Scientist: The target is a phage envelope protein from Lactococcus: MKLLNNLKNAMSKSEKVRPKIGGFPYLAECLREEGFTKNTWYLPSGDSFYFTKEGSLVIPGKPLIEDITTYPPYSEEKLISALRTDQSGETTFLEFLMNTWKSGIVKYEVNFIERYIIYYGADGETYKETYPAVEIN

The starting nanobody is: QVQLQESGGGLVQAGGSLRLSCKASGITDSIQAITWYRQAPGKERELVALIIGYTLTDTVDSVKGRFTISRDNVQNTVYLEMNNLKPEDTAVYYCNALAGPFWDSYWGQGTQVTVSS

Here is the predicted structure of the unmutated complex.
Amino acid sequence: MKLLNNLKNAMSKSEKVRPKIGGFPYLAECLREEGFTKNTWYLPSGDSFYFTKEGSLVIPGKPLIEDITTYPPYSEEKLISALRTDQSGETTFLEFLMNTWKSGIVKYEVNFIERYIIYYGADGETYKETYPAVEIN
Amino acid sequence: QVQLQESGGGLVQAGGSLRLSCKASGITDSIQAITWYRQAPGKERELVALIIGYTLTDTVDSVKGRFTISRDNVQNTVYLEMNNLKPEDTAVYYCNALAGPFWDSYWGQGTQVTVSS
């Protein structure tokens, strides 16, 4: 109940202030203002978790894979390519998730406090990027 | 990538009911959340109801118990059932989709709801 209200407030405020392109930092800051500390995505299930100091909100995903498969090899080059393509607005959510999975990513985590995203491979590989601070008025 | 079309608005007397529809097309599997907003003349657009994923629904307090949001995944359509309508509910109603991991925002064109006293 309380977490869902905080999420609604962040969503509503973000829609008032975000640009049409590059809106994620604005949504992220609105989430931080409402007490969310991080968001974690699991692949290939697509499950996501939004955390606060008091608890978490779980959003069940739609699985990317219908059959038994092995992990794709980790490739930082493929991951960076997928990130840049999505940042330019050229991929959908499903295309982005599939591209990151194919790059060997099994989890990624957004930290709203420190403003970074860490991508994790199955064997402990990591890749980290940051996003800019924005002002919410 | 995602297109939204609202329908079901119109003129209704106070105490009446309407059902709004928001039909999604395009890359609809990427939709994380569908939200109904409304904007009355001279007022800011305000969130009214939301559905996140398949099952997480909520409404704002001013419409709680009168409005219900639901989703038909086969038809890719989200509904807003509005009961016991009041003149204060008069507004243009917009649906909004947040899609992808960075919640890109897509808006419909809006549908007018007018509640006469």

How does it sit?

Colleague: The structures here are models, so every effect on binding is a prediction, not a measurement. Numbering runs sequentially along each chain. The binder's CDR3 loop lays Pro101, Phe102 and Trp103 against a hydrophobic surface that includes target Phe24, Leu27 and Phe96. CDR1 lies by target Trp41 and Phe93, while Asp58 in CDR2 forms a salt bridge with target Lys8.

Scientist: What's the likely effect of swapping the binder's tyrosine 54 to glutamate and tryptophan 103 to phenylalanine?

Colleague: Likely a gain in binding, so this becomes the parent sequence, the base for further swaps. The smaller ring at 103 gives up target Leu7, Met11 and Tyr50 but picks up Phe24, keeping Leu27 and the backbone hydrogen bond to Arg18. Position 54 only grazes target Lys62 either way. The new ring may fit better, though either swap could be responsible.

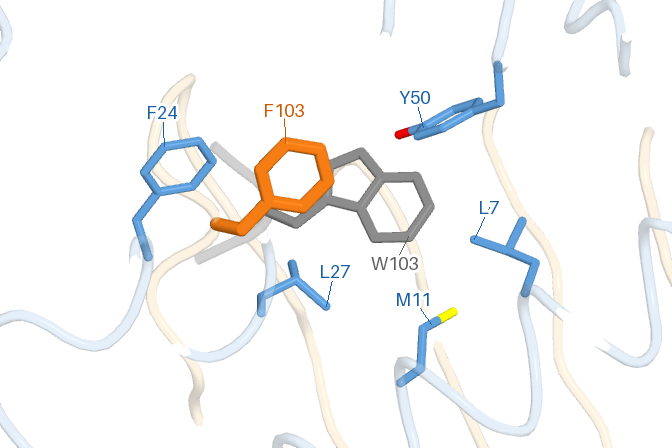
Tryptophan 103 (gray) to phenylalanine (orange), with target Leu7, Met11, Phe24, Leu27 and Tyr50 in blue. Dashes in these pictures mark polar contacts in a single prediction; only those that persist from model to model count as bonds in the text.

Scientist: If glutamine 32 to lysine, leucine 50 to arginine and glycine 53 to methionine were the only differences from the parent sequence, would binding remain the same?

Colleague: No, it's predicted to fall sharply, and the variant can't be placed reliably. Binder Gln32 rested on target Trp41 and Phe93, and Gly53 skimmed target Ile59. Leu50 lay against target Lys8, whose positive charge might repel an arginine.

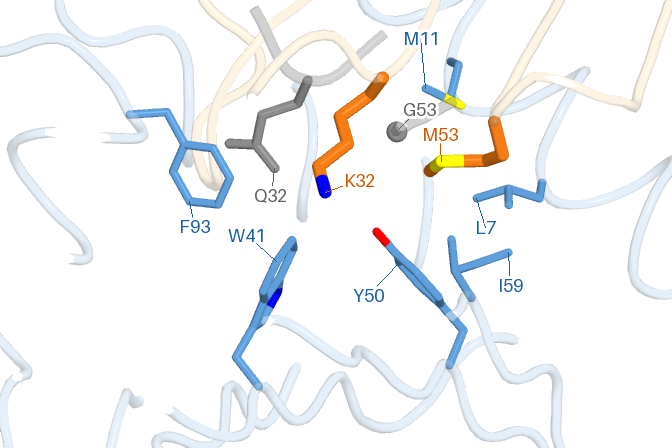
Glutamine 32 to lysine and glycine 53 to methionine, near target Trp41, Ile59 and Phe93.

Scientist: Are aspartate 29 to phenylalanine and leucine 98 to lysine likely to make the binder stickier?

Colleague: No, it's predicted to be less sticky. Phe29 adds target Lys62, Leu64 and Leu97, and Lys98 pairs with target Glu15. But the binder shifts, and among other changes its Glu44 loses a salt bridge to target Lys16. That rearrangement may outweigh the local gains.

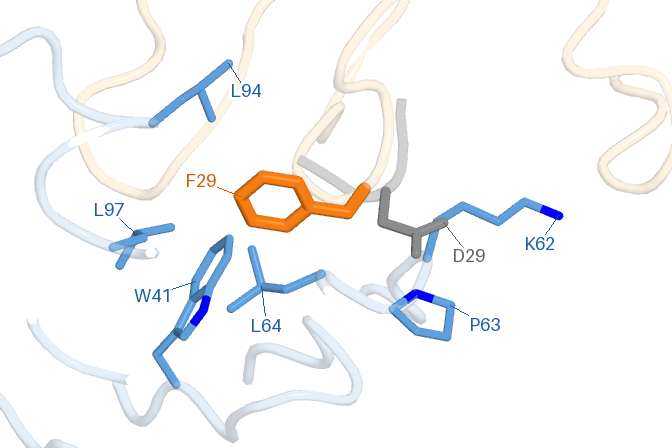
Aspartate 29 to phenylalanine near target Lys62, Leu64, Leu94 and Leu97, with the old binder overlaid on the new pose.

Scientist: What should we expect from serine 30 to glycine, glutamine 32 to arginine and proline 101 to phenylalanine?

Colleague: A large predicted gain, and all three carry forward. Phe101 keeps proline's contacts with target Phe93 and Phe96 and extends to Tyr108, Ile117 and Tyr119. Arg32 retains target Trp41 and Phe93, Gly30 eases off the latter, and binder Asp29 gains a hydrogen bond to target Thr92. Covering more of the aromatic patch plausibly helps, but that swap isn't tested alone.

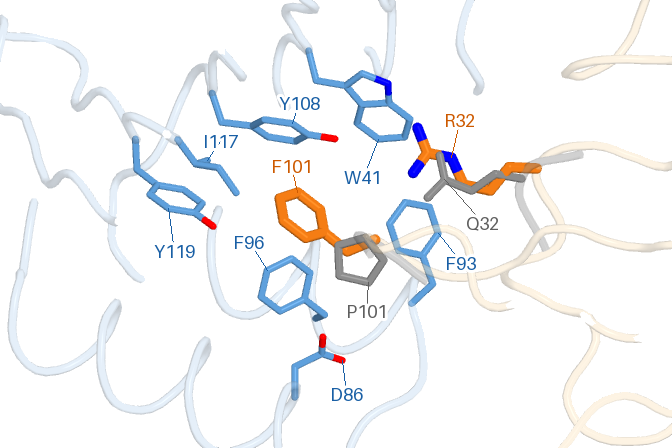
Proline 101 to phenylalanine and glutamine 32 to arginine, with target Trp41, Phe93, Phe96, Tyr108 and Tyr119.

Scientist: Would binding stay the same with leucine 50 to isoleucine, aspartate 58 to leucine and phenylalanine 102 to serine?

Colleague: No, modeled binding drops steeply, with no dependable pose. Leucine can't reproduce Asp58's salt bridge to target Lys8, and serine is probably too small and polar to cover target Phe24 and Ile117.

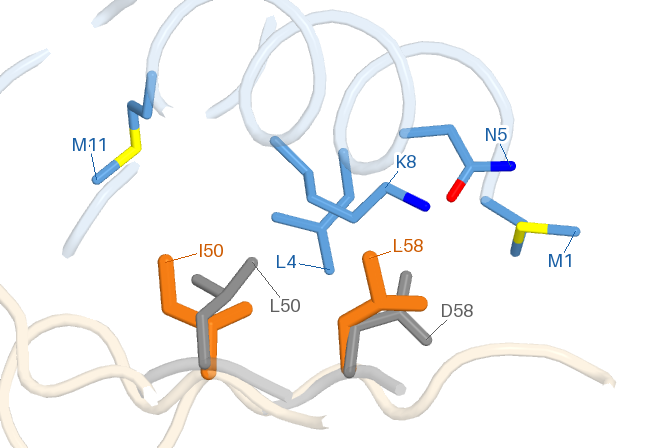
Aspartate 58 to leucine and leucine 50 to isoleucine, by target Leu4, Lys8 and Met11.

Scientist: Is the binder likely to be stickier with isoleucine 27 to threonine, arginine 32 to methionine and aspartate 104 to asparagine?

Colleague: No, it's expected to be far less sticky. Yet position 27 still meets target Thr92, 32 still meets target Trp41 and Phe93, and 104 still brushes target Arg18. The contacts don't explain this loss.

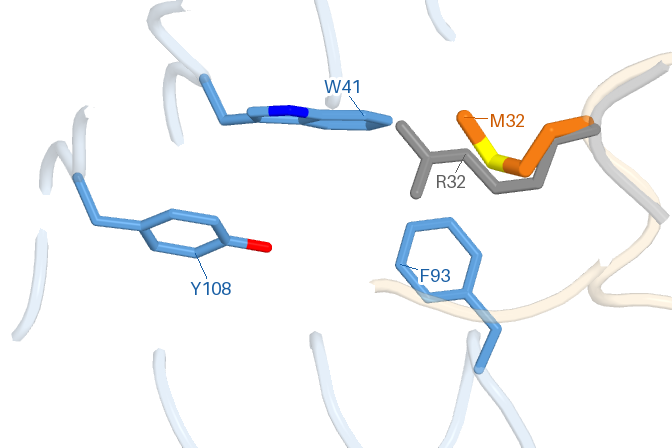
Arginine 32 to methionine, beside target Trp41, Phe93 and Tyr108.

Scientist: What's the likely effect of phenylalanine 102 to glutamate and phenylalanine 103 to tyrosine?

Colleague: A large predicted loss, with the binder's placement uncertain. Glutamate brings a charge to where a ring covered target Phe24 and Ile117, close to the target's acidic Asp86. Tyrosine's hydroxyl may also sit poorly by target Phe24 and Leu27.

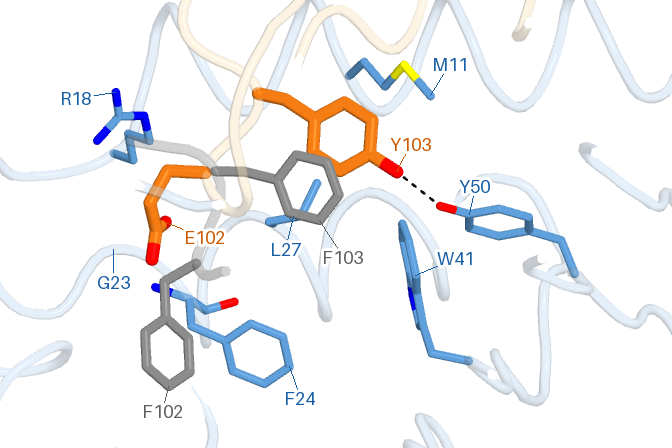
Phenylalanine 102 to glutamate and phenylalanine 103 to tyrosine, near target Arg18, Phe24, Leu27 and Tyr50.

Scientist: With glycine 53 to valine, leucine 56 to glutamine, asparagine 96 to arginine and phenylalanine 103 to glycine, would binding hold steady?

Colleague: No, computed binding is much weaker, and no trustworthy pose emerges. The first three positions made only glancing contacts, so I suspect the removal of the ring that lay on target Phe24 and Leu27.

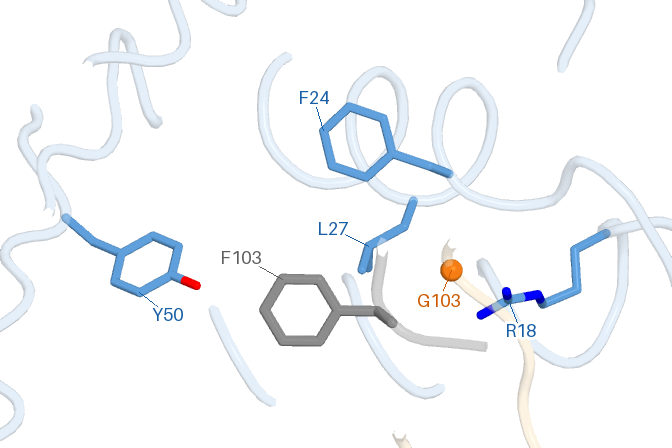
Phenylalanine 103 to glycine by target Arg18, Phe24, Leu27 and Tyr50, with the variant overlaid on the earlier pose.

Scientist: Would leucine 50 to isoleucine, threonine 57 to isoleucine, aspartate 58 to asparagine and glycine 100 to alanine make it stickier?

Colleague: No, the prediction is much less sticky, without a settled pose. Asparagine resembles Asp58 in shape but lacks the charge that paired with target Lys8, and isoleucine branches differently beside that lysine. Either could matter, as could the other swaps, though Thr57 and Gly100 hardly touched the target.

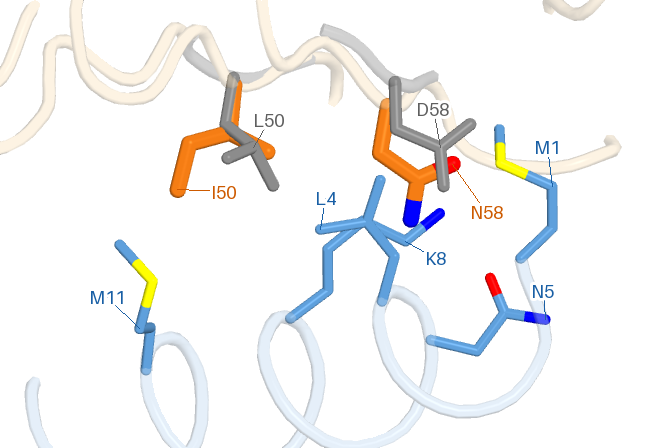
Aspartate 58 to asparagine and leucine 50 to isoleucine near target Leu4 and Lys8, with the variant overlaid on the earlier pose.

Scientist: What's likely to follow from leucine 50 to phenylalanine, threonine 57 to glutamate, phenylalanine 102 to tyrosine and serine 105 to threonine?

Colleague: A large loss in predicted binding. The pose is too uncertain to read new contacts, but a ring at 50 might crowd target Lys8, and threonine's methyl might disturb Ser105's hydrogen bond to target Glu15.

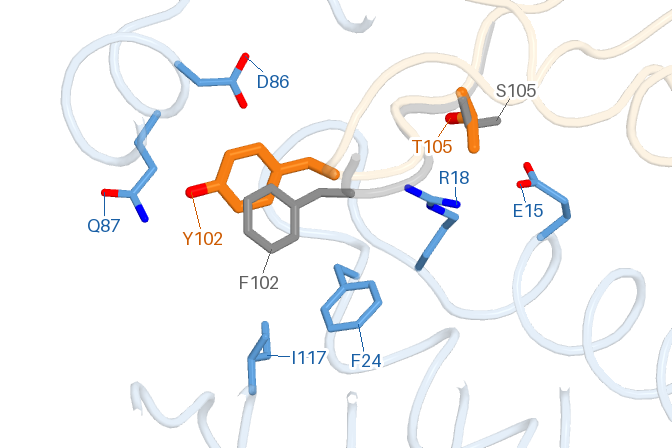
Phenylalanine 102 to tyrosine and serine 105 to threonine near target Glu15, Arg18 and Phe24, with the variant overlaid on the earlier pose.

Scientist: If only glycine 30 to leucine, arginine 32 to lysine, isoleucine 52 to valine and phenylalanine 102 to leucine were made, would binding be unchanged?

Colleague: No, it's expected to decrease greatly. Leu30 reaches target Trp41 and Val52 keeps its partners, but Lys32 loses target Phe93 and Leu102 loses target Ile117. Binder Phe101 also leaves target Tyr119, and the hydrogen bond to target Thr92 goes. These losses probably add up.

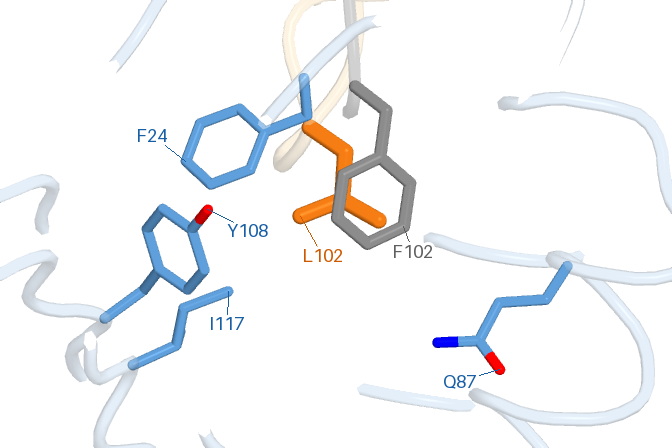
Phenylalanine 102 to leucine, with target Phe24, Gln87, Tyr108 and Ile117.

Scientist: Are aspartate 29 to leucine, phenylalanine 101 to proline and phenylalanine 102 to arginine likely to tighten its grip?

Colleague: No, the modeled grip is far weaker, despite some new contacts elsewhere. Leu29 exchanges target Thr92 and Leu94 for Lys62, and Arg102 exchanges target Ile117 for Gln87. Proline abandons target Tyr108, Ile117 and Tyr119, which again suggests that patch matters.

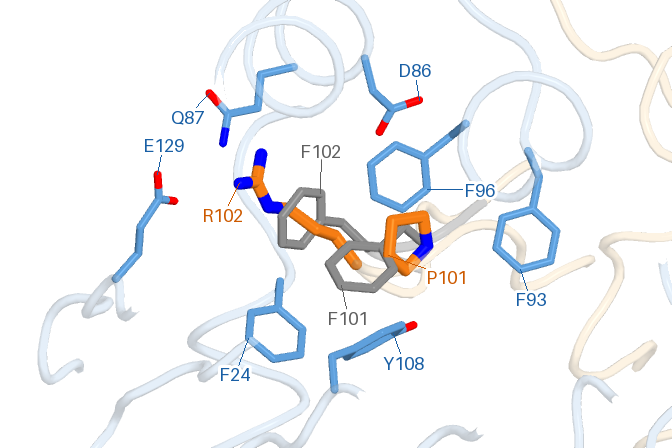
Phenylalanine 101 to proline and phenylalanine 102 to arginine, with target Phe24, Gln87, Phe93, Phe96 and Tyr108.

Scientist: What's the likely effect of alanine 33 to serine and phenylalanine 102 to tryptophan?

Colleague: A predicted gain, making this the parent sequence. Trp102 rests on the same target residues, Phe24 and Ile117, and position 33 still just brushes target Met11. Binder Tyr37 loses target Glu15. The broader ring may bury more surface, but the contacts offer no clear cause.

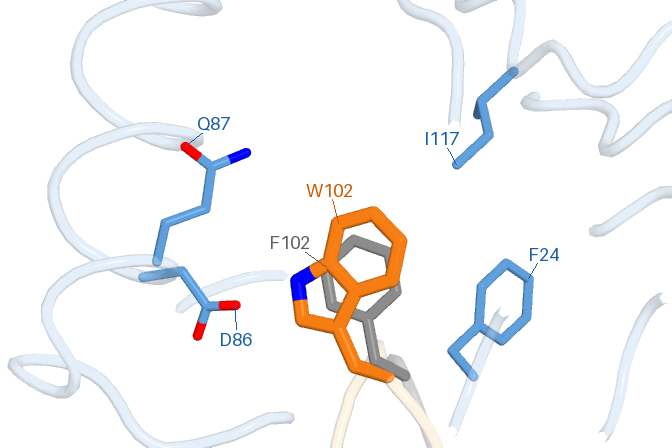
Phenylalanine 102 to tryptophan, by target Phe24, Asp86, Gln87 and Ile117.

Scientist: Would binding remain the same after aspartate 29 to methionine, isoleucine 52 to leucine, phenylalanine 101 to methionine and tryptophan 102 to arginine?

Colleague: No, it's predicted to increase, and these swaps are kept. Met29 adds target Leu64, and Leu52 adds target Met11. Met101 trades target Phe93 for Trp41 while holding the rest of the patch, and binder Gln1 meets target Phe93 as binder Arg32 leaves it. Arg102 lies on target Phe24 and forms a salt bridge with target Asp86. That bridge was absent when arginine came with Pro101, so its value may depend on its neighbors.

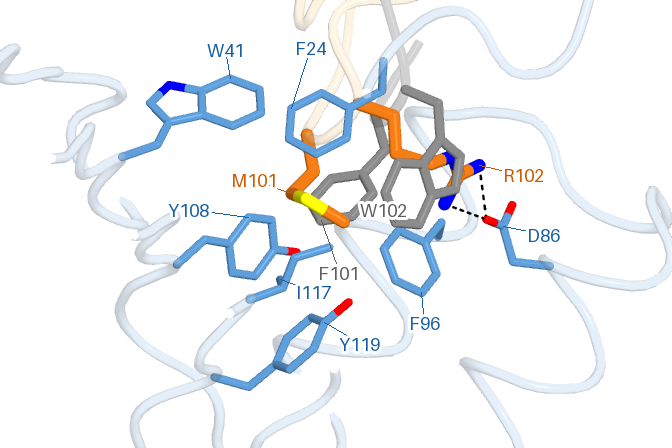
Phenylalanine 101 to methionine and tryptophan 102 to arginine, with target Phe24, Trp41, Asp86, Phe96 and Tyr108.

Scientist: Are isoleucine 31 to serine, alanine 99 to glycine and phenylalanine 103 to glutamine likely to make it stickier?

Colleague: No, it's computed to be far less sticky, with no reliable placement. Ile31 had no consistent contact, but glycine removes the methyl by target Phe93. Polar glutamine probably substitutes poorly for a ring against target Phe24, Leu27 and Tyr50.

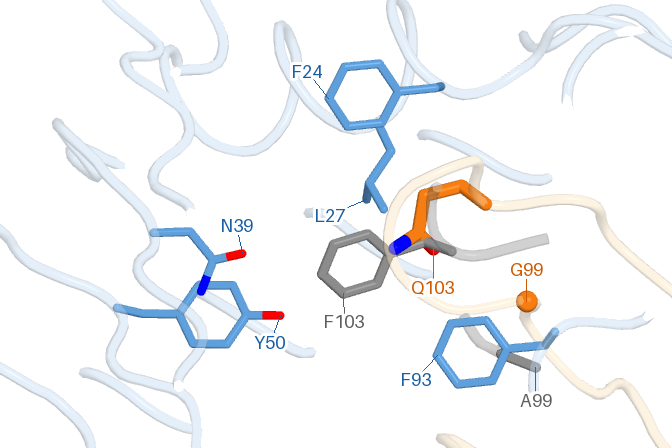
Phenylalanine 103 to glutamine and alanine 99 to glycine, near target Phe24, Leu27, Tyr50 and Phe93.

Scientist: Which design comes out best overall?

Colleague: The variant that brought in Met101 and Arg102 together, which has a confidently modeled interface and far better predicted binding than the start: QVQLQESGGGLVQAGGSLRLSCKASGITMGIRSITWYRQAPGKERELVALILGETLTDTVDSVKGRFTISRDNVQNTVYLEMNNLKPEDTAVYYCNALAGMRFDSYWGQGTQVTVSS

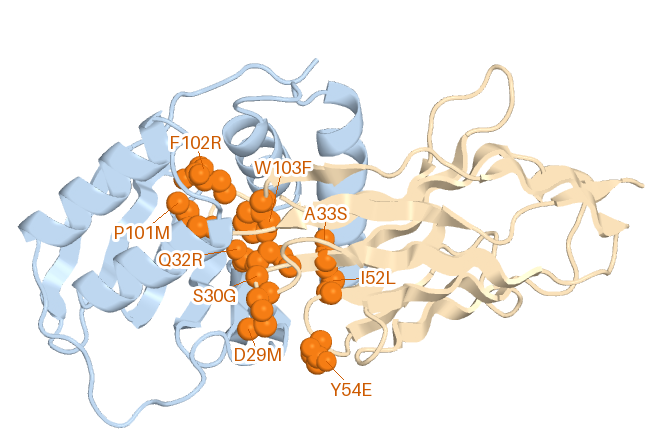
The final complex, with the target pale blue, the binder pale orange and side chains that differ from the start as orange spheres.

Scientist: So what does this target want from a binder?

Colleague: The swaps always came in groups, so individual roles are inferred. The predictions favor a sizable hydrophobic side chain at 101, methionine or phenylalanine, reaching target Tyr108, Ile117 and Tyr119, plus phenylalanine at 103 against target Phe24 and Leu27. At 102 they favor phenylalanine, tryptophan, or an arginine that reaches target Asp86. Around that core, they favor Arg32 by target Trp41, Leu50 and acidic Asp58 at target Lys8, and Ser105 hydrogen bonding to target Glu15. They argue against proline at 101, small or acidic residues at 102, tiny or polar ones at 103, and removing the charge at 58.